# An antibody Fv against a Flavobacterium PepSY-like protein

The starting design was an antibody Fv modelled against the strands and loops of a putative beta-lactamase-inhibitor-like, PepSY-like domain-containing protein from Flavobacterium. All structures and outcomes here were computed, and none was tested experimentally.

Target sequence: MKNIILFALLLSGGFFCTAQSSKISVAELPQPAKIFLSKHYKNRPVASCRKKDASTAPYEVRLAQGTAIKFAENGDWREVDGDGASLPKAMLPENVAEYIQANFPRKRITSIEKSANSIEVNLNGDIALAFDAKGQLLQ

Starting design: VH: QVQLVQSGAEVKKPGSSVKVSCKASGYTFTKYNIHWVRQAPGQGLEWIGVIRLKRGRTAYNQKFKGRATITADKSTSTAYMELSSLRSEDTAVYYCARGSPFFSVINIGLDVWGQGTLVTVSS VL: QIQLTQSPSSLSASVGDRVTITCSASSSIDDLYWYQQKPGKAPKAWIYKASNLYSGVPSRFSGSGSGTDYTLTISSLQPEDFATYYCQQMEDYPITFGGGTKVEIK

The two are predicted to dock like this:
């Protein structure tokens, strides 16, 4: 006798991996992020403030002027993009700022990216610099 | 020796996409930027955009309004430029070129160029 | 964006002549570059930061200028200098090029 059948069909559907982003208020940012904004962008209007799931820098703030900042879960800044605006040298360690002033006196900072062991600084004119945690230029 | 070697010529229909590759050799790929520049027949040079390979950041000429996508594969030392929604005026030779290294105090410009890839868009 | 205007668009000169090509920027820049392109070939890096020759560029070439006005000079034109020369700014994105100057030997 042949029989057949079967059947548990396993339903496998396509899974859509959704990265969720939800609007939050500035007050909901971690304290270090609020301190950073008050120090460098005091009284600058915020255009959007969002938290992304599943990100190493989940807090994203965009200022009305266009500048975008990303903060880690603990509120430490990770990325600042001027979106055409110059970034202040005061965001950088003093020796990094001094190096840039001495070697690129007519250049402006367009973006800064920070990782555990390095700071990457982009200037206008297609110049990209990297410094270690002590502020020494990386080769 | 430092080289950028590009993929071969392509013929495309309007509305399609093209992806041009640029394989780097002879230097540390992730320490330099890769730029993309095109030249229509008999015309000058037009910048498309750049990828900053340390962290994979890109910037684009606004003229290409989200049609251009620049990517890289660090494991093969290869950069890519994809142009979508092709039109006949996108017929051009497409070049990749290397920008300044990250640690340089002097911007040396686009010091090494690929041989170019002709993309012809015809109906 | 920064516009670059090259002049002349083309020229014809004899071997041994002094040739001067100009590039004017719509705003002040520090980062001006020159490229040589021969027909059917990719551009070659020629001069960086206004006045510095790339390796292998003959010493008869020089660049000068600052601010908005830049020149490329060939002190004694040679037959191999037949090419189109482009200036390029790298002060701000988008990167822009001049319209080119075609140099013909004759």
């Amino acid at each position: 006798m042949k029989n057949i059948i079967l059947f548990a069909l396993l339903l496998s559907g396509g899974f859509f991996c959704t990265a969720q982003s939800s609007k939050i208020s500035v007050a909901e940012l971690p304290q270090p992020a609020k301190i950073f904004l008050s120090k460098h962008y005091k009284n600058r209007p915020v255009a959007s403030c969002r938290k992304k799931d599943a990100s190493t820098a989940p807090y994203e703030v965009r200022l009305a002027q266009g500048t975008a900042i990303k903060f880690a879960e603990n509120g430490d800044w990770r990325e600042v993009d001027g979106d055409g605006a110059s970034l202040p040298k005061a965001m950088l360690p003093e020796n990094v700022a001094e190096y840039i002033q001495a070697n690129f006196p007519r250049k402006r900072i367009t973006s800064i990216e920070k990782s555990a062991n390095s700071i990457e600084v982009n200037l206008n004119g297609d110049i990209a610099l990297a410094f270690d945690a002590k502020g020494q230029l990386l080769q | 020796q430092v080289q950028l070697v590009q993929s071969g010529a392509e013929v495309k229909k309007p509305g399609s996409s093209v992806k041009v590759s640029c394989k780097a050799s002879g230097y540390t790929f992730t320490k330099y930027n890769i730029h993309w520049v095109r030249q229509a027949p008999g015309q000058g040079l037009e910048w498309i955009g750049v990828i900053r390979l340390k962290r994979g950041r890109t910037a684009y000429n606004q003229k290409f309004k989200g049609r251009a996508t620049i990517t890289a594969d660090k494991s093969t030392s290869t950069a890519y430029m994809e142009l979508s929604s092709l039109r006949s005026e996108d017929t051009a030779v497409y070049y990749c070129a290397r920008g300044s290294p990250f640690f340089s105090v002097i911007n040396i410009g686009l010091d090494v160029w690929g041989q170019g890839t002709l993309v012809t868009v015809s109906s | 964006q920064i516009q670059l205007t090259q002049s002349p668009s083309s020229l014809s000169a004899s071997v041994g002549d002094r040739v001067t090509i100009t590039c004017s920027a719509s705003s002040s820049i520090d980062d001006l570059y020159w490229y040589q392109q021969k027909p059917g070939k990719a551009p070659k890096a020629w001069i960086y930061k206004a006045s510095n020759l790339y390796s292998g560029v003959p010493s008869r070439f020089s660049g000068s200028g600052s601010g908005t006005d830049y020149t490329l000079t060939i002190s004694s034109l040679q037959p191999e200098d037949f090419a189109t020369y482009y200036c390029q700014q790298m002060e701000d994105y988008p990167i822009t090029f001049g319209g080119g100057t075609k140099v013909e030997i004759k």

Binder residues carry HC (heavy chain) or LC (light chain), and unprefixed residues are the target's. Numbering is sequential along each chain.

In CDR-H2, HC R55 and HC R57 faced an acidic strand surface formed by E79, E113 and E120. CDR-H3 lay across A128, F104 and the target's C-terminus. Light-chain carboxylates paired with the basic loop of R106, K107 and R108, and both chains hydrogen-bonded to D126 in another loop. Each mutant was built on, and compared with, the best design so far, called the incumbent.

## The heavy-chain loops and CDR-L3

The HC F103P mutant, in CDR-H3, improved predicted binding over the start. Phenylalanine had rested against L138 and Q139, whereas proline sat on the strand residues L129 and A130. New hydrogen bonds appeared, including one between the backbones of HC S104 and A128, so proline may have shaped the loop to fit the strand. This became the incumbent.

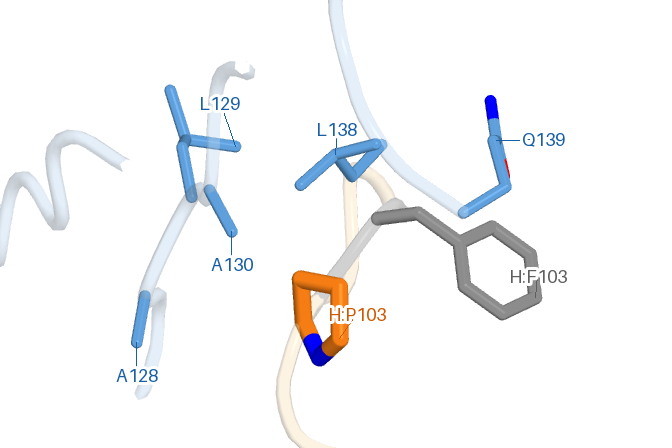
HC F103P beside A128, L129, A130, L138 and Q139, with the old side chain gray, the new one orange and target residues blue. In every panel, a dashed line is a polar contact in that particular model; some don't hold up in repeat predictions, and the text doesn't count them.

With HC N33Y in CDR-H1 and HC K54H in CDR-H2, predicted binding went up. Tyrosine stayed against D126 without asparagine's hydrogen bond, and histidine hydrogen-bonded to E120, which lysine had only grazed. A well-placed hydrogen bond can be worth more than a distant charge, though neither replacement was tested alone. Both were carried forward.

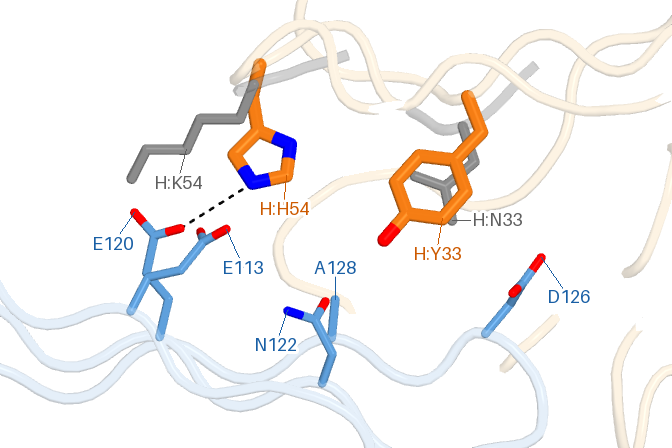
HC N33Y and HC K54H with E120, N122 and D126.

For HC P103L and HC I106W in CDR-H3, with LC E91L in CDR-L3, the direction of predicted binding was steeply downward. HC L103 still reached A130, but the tryptophan found no stable partner, and LC L91 could not keep glutamate's salt bridge to K107. The backbone bond from HC S104 to A128 and the pairing of LC D30 with R106 also disappeared, suggesting disruption on both chains.

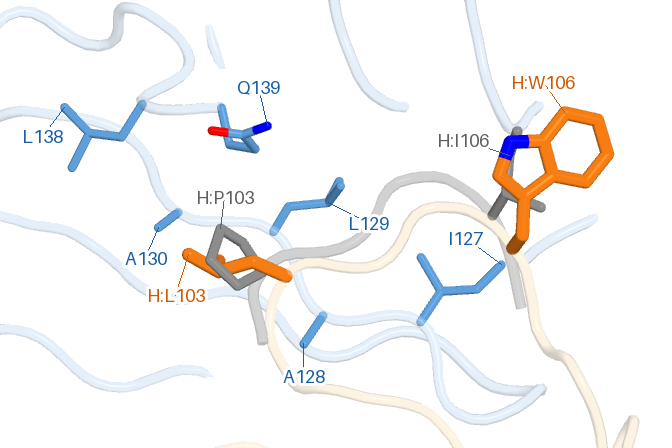
HC P103L and HC I106W with I127, A128, L129 and A130.

In this binder, HC R55F with LC E91D greatly hindered modelled binding. Phenylalanine lay against E120 but gave up arginine's salt bridges to E113 and E120, and HC H54 lost its hydrogen bond. The shorter aspartate kept the backbone bonds to N124 and G125 but no longer reached K107. Lost charge pairing at either site could have been responsible.

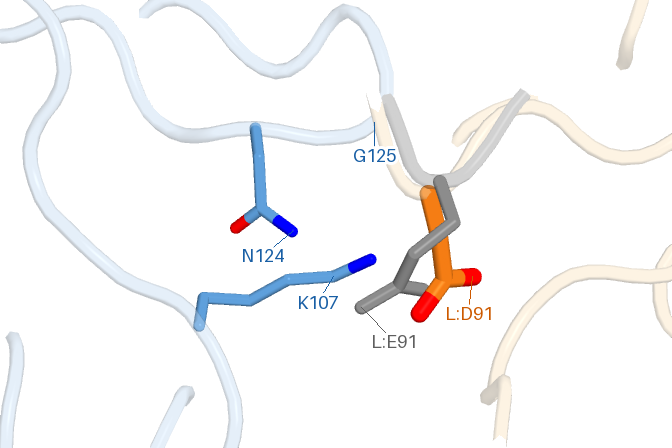
LC E91D with K107, N124 and G125.

Set against the incumbent, the mutant carrying HC R57K and LC I95Y was a stronger predicted binder. Lysine paired with E79 and D81, where arginine had paired with D81 and E113. In CDR-L3, isoleucine had made no lasting contact, while tyrosine lay against D126 and hydrogen-bonded to its side chain and backbone. Either replacement may have driven the gain, which came despite LC E91 losing its bridge to K107. Both were kept.

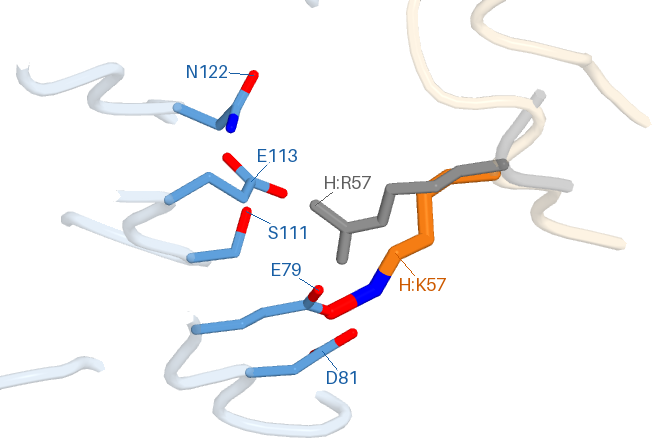
HC R57K with E79, D81, S111 and E113.

HC R55K gave parity in predicted affinity. Lysine stayed against E113 and formed a salt bridge there in place of arginine's bridge to E120. Either cation apparently suited these glutamates, and the incumbent kept arginine.

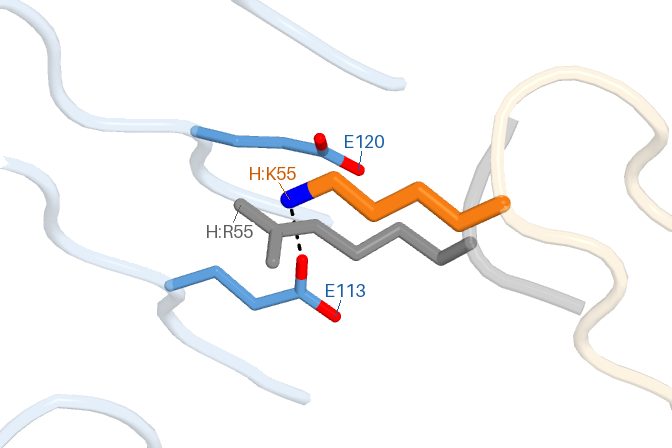
HC R55K with E113 and E120.

## CDR-H3 and its surroundings

The combined effect of HC Y33N, HC L53P and HC F102I was to reduce predicted binding. Asparagine regained its hydrogen bond to D126, while LC Y95 lost its bond to that side chain. Isoleucine covered E120, A128 and A130, as phenylalanine had, and added L129, but HC P103 slipped off A130. HC position 53 had no stable target contact before or after, so any effect of that proline was probably on the shape of CDR-H2.

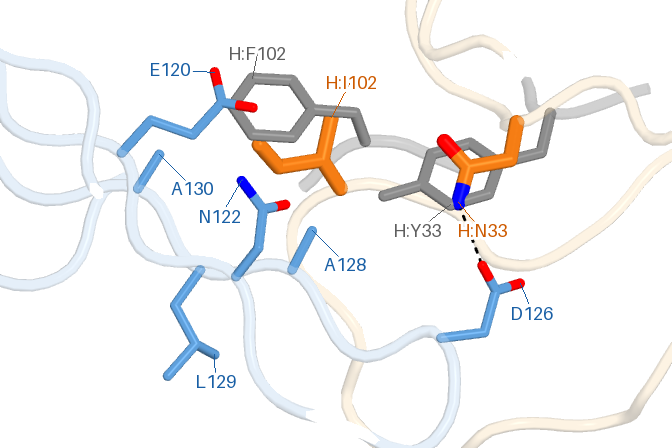
HC F102I and HC Y33N with E120, D126, A128 and A130.

Under HC N107Y, LC D31E and LC D92Q, computed binding fell sharply. Tyrosine traded a hydrogen bond to the G125 backbone for contact with K107 and I127. The light-chain replacements lost their salt bridges to K107 and R108, respectively. Glutamate kept the charge at LC position 31 yet hardly met K107, suggesting that side-chain length mattered to this pairing.

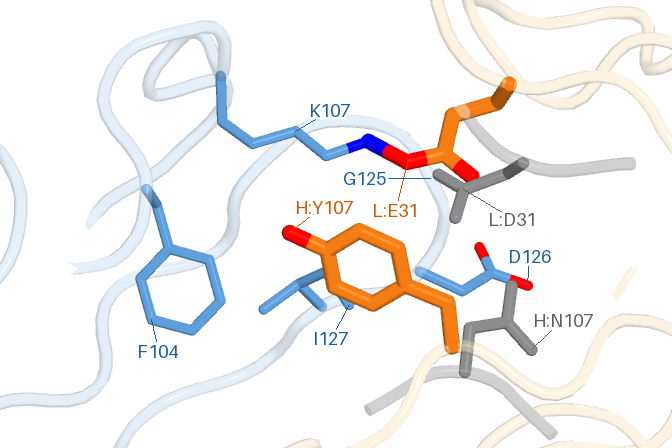
HC N107Y and LC D31E with K107, G125 and I127.

HC F102L with LC Y95W moved predicted binding downward. Leucine touched only A128, where the phenyl ring had also spanned E120 and A130. Tryptophan remained against D126 but made neither of tyrosine's hydrogen bonds. Both replacements looked conservative, yet each removed specific contacts.

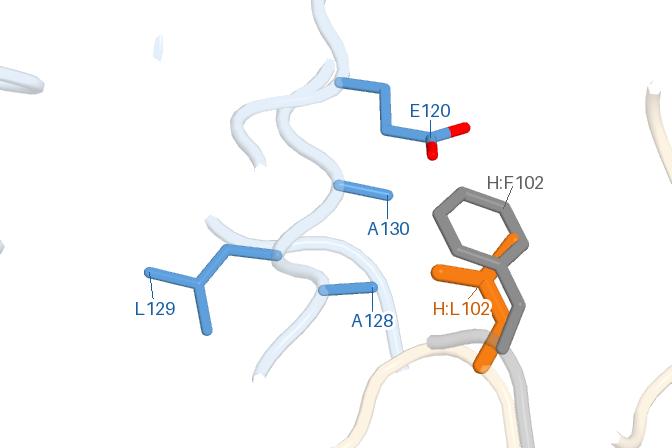
HC F102L with E120, A128, L129 and A130.

HC S104G was binding-neutral in the prediction. The hydrogen bond to A128 ran from backbone to backbone and survived, so the serine side chain seemed dispensable. The incumbent was unchanged.

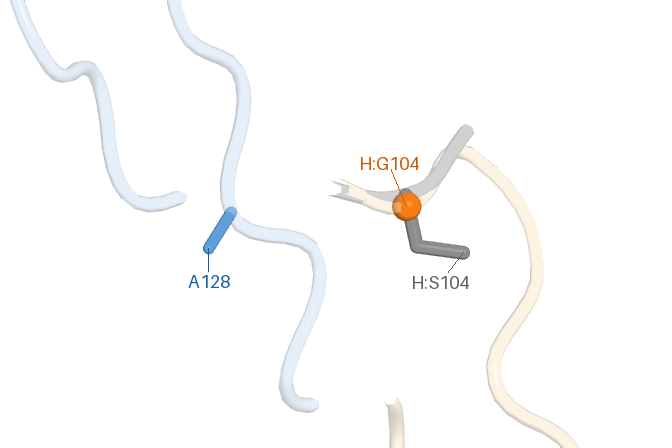
HC S104G with A128.

## The basic loop, D126 and the adjoining strands

The LC S28Q mutant, in CDR-L1, was predicted to bind about as well as the incumbent. Glutamine reached R106, whereas serine had had no consistent partner. The added contact brought no evident benefit, and this mutant was not adopted.

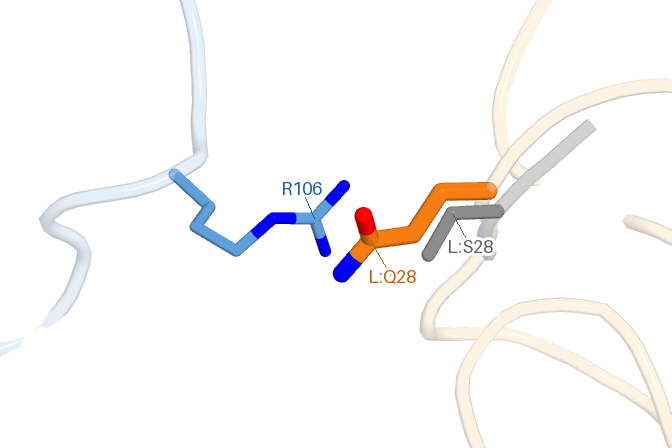
LC S28Q with R106.

HC S104A with LC S28F left predicted affinity level. Alanine preserved the backbone bond to A128, as glycine had. Phenylalanine settled against R106 while LC D30 ceased to pack there, perhaps an even exchange. Neither replacement was kept.

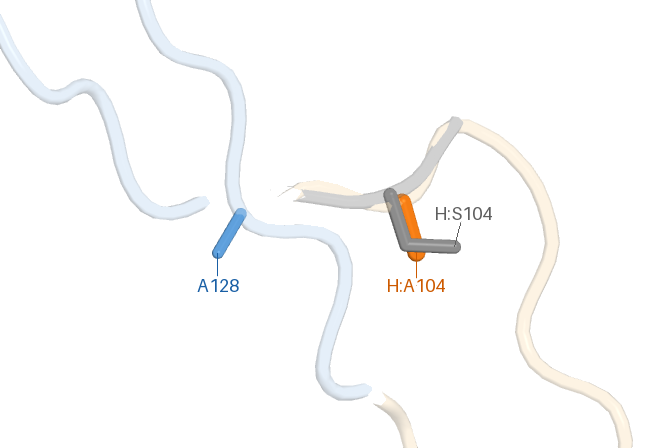
HC S104A with A128.

Together, HC Y33N and LC Y93K did essentially nothing to expected binding. Asparagine hydrogen-bonded to D126, but HC H35 lost its bond to that residue and LC Y95 lost its bond to the backbone. In CDR-L3, lysine made no stable contact where tyrosine had brushed D126, and LC E91 regained its bridge to K107. Gains and losses may have cancelled, and the incumbent stood.

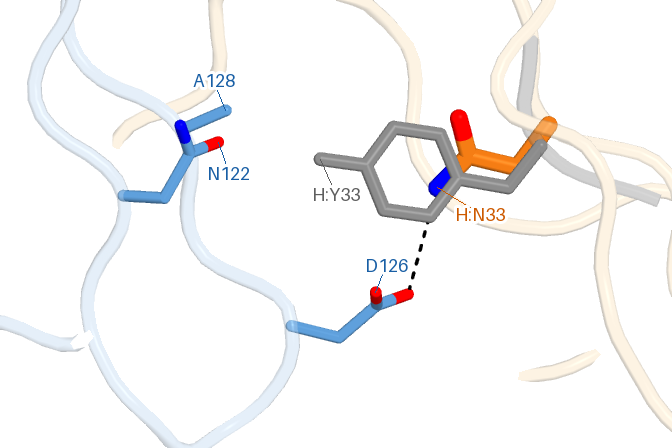
HC Y33N with N122, D126 and A128.

With HC F102G and LC M90H, predicted binding went down. Glycine gave up all of the ring's contact with E120, A128 and A130, and may also have loosened CDR-H3. In CDR-L3, histidine only skimmed the target, much like methionine, while HC H35 lost its bond to D126. The missing ring was a plausible cause but was not isolated.

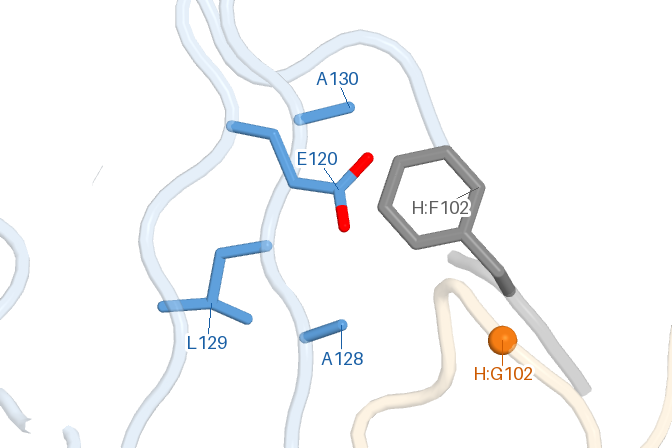
HC F102G with E120, A128, L129 and A130.

HC Y33V, HC F102N and LC E91N sent modelled binding far downward. The smaller heavy-chain residues kept only glancing contact where the aromatics had lain on D126 and across E120, A128 and A130. CDR-H2 also lost interactions with E113 and E120. LC N91 retained the backbone bond to N124, so its own contacts did not explain the drop.

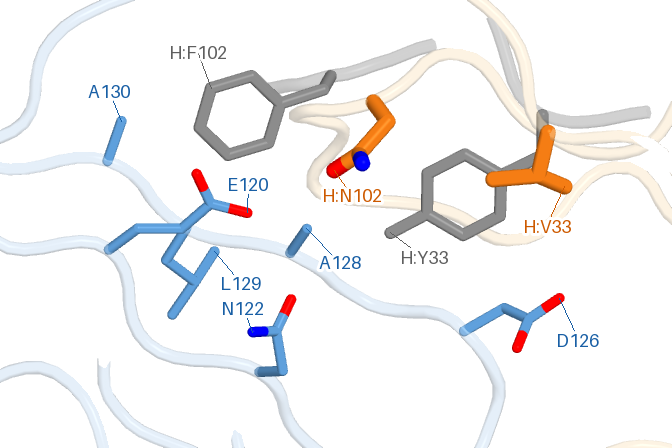
HC F102N and HC Y33V with E120, D126, A128 and A130.

LC D30Q, in CDR-L1, neither helped nor hindered predicted binding. Glutamine exchanged the salt bridge to R106 for a hydrogen bond to its backbone, and lay against both R106 and K107. These contacts apparently made up for the lost charge. Aspartate stayed in the incumbent.

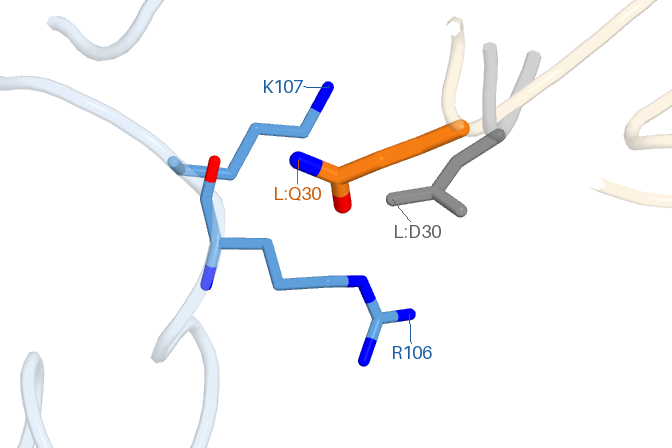
LC D30Q with R106 and K107.

Compared with the incumbent, the mutant combining HC R52Q, LC S28Q and LC Y93K was a stronger predicted binder. In CDR-H2, glutamine kept the hydrogen bond to N122 and gave up the bridge to E113, while HC R55 gained contacts with S111 and E120. LC Q28 lay against R106, and this time LC K93 formed a salt bridge with D126. LC S28Q had been neutral alone and LC Y93K had been part of a neutral pair, so the gain may have needed HC R52Q or the combination. All three were kept.

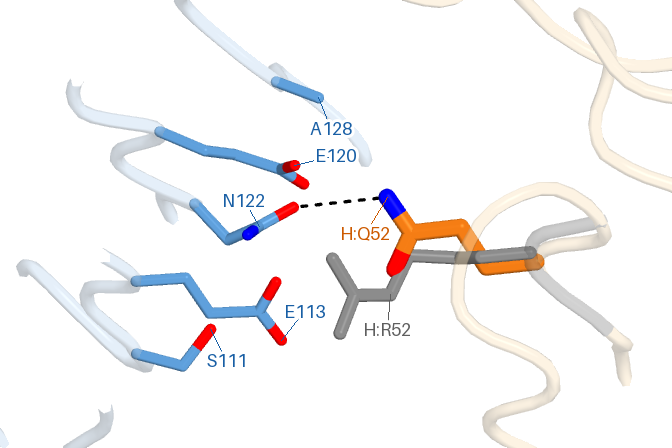
HC R52Q with S111, E113, E120 and N122.

## The whole interface

That mutant was the best overall, with predicted binding far better than the start. It carried HC N33Y, HC R52Q, HC K54H, HC R57K and HC F103P, along with LC S28Q, LC Y93K and LC I95Y.

Final design: VH: QVQLVQSGAEVKKPGSSVKVSCKASGYTFTKYYIHWVRQAPGQGLEWIGVIQLHRGKTAYNQKFKGRATITADKSTSTAYMELSSLRSEDTAVYYCARGSPFPSVINIGLDVWGQGTLVTVSS VL: QIQLTQSPSSLSASVGDRVTITCSASSQIDDLYWYQQKPGKAPKAWIYKASNLYSGVPSRFSGSGSGTDYTLTISSLQPEDFATYYCQQMEDKPYTFGGGTKVEIK

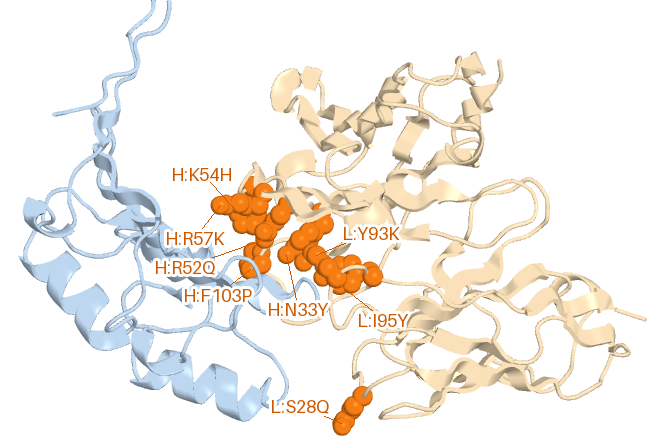
The final complex, with the target pale blue, the binder pale orange and side chains that differ from the start as orange spheres.

On the acidic strands, the predictions favored cations at HC positions 55 and 57, facing E79, D81 and E113, with hydrogen-bonding side chains at HC positions 52 and 54 for N122 and E120. Along A128 to A130, they favored phenylalanine at HC position 102 and proline at HC position 103, the only replacement to improve predicted binding by itself. Serine, glycine and alanine all served at HC position 104, where the backbone made the contact.

Around D126, the favored arrangement combined aromatic contact from HC Y33, hydrogen bonds from HC H35 and LC Y95, and a positive charge from LC K93, with HC N107 bonding to the G125 backbone. The basic loop was best matched by aspartates at LC positions 31 and 92 and glutamate at LC position 91, while LC positions 28 and 30 were more tolerant.

The predictions argued against shrinking HC F102, putting a hydrophobic residue at HC position 55, adding bulk at HC positions 106 and 107, and losing the hydrogen bonds of LC Y95 or the salt bridges of LC D31 and LC D92. Every mutant that replaced LC E91 was also predicted to bind far worse. These cautions all came from mutants with several replacements, so they apply most firmly to those combinations.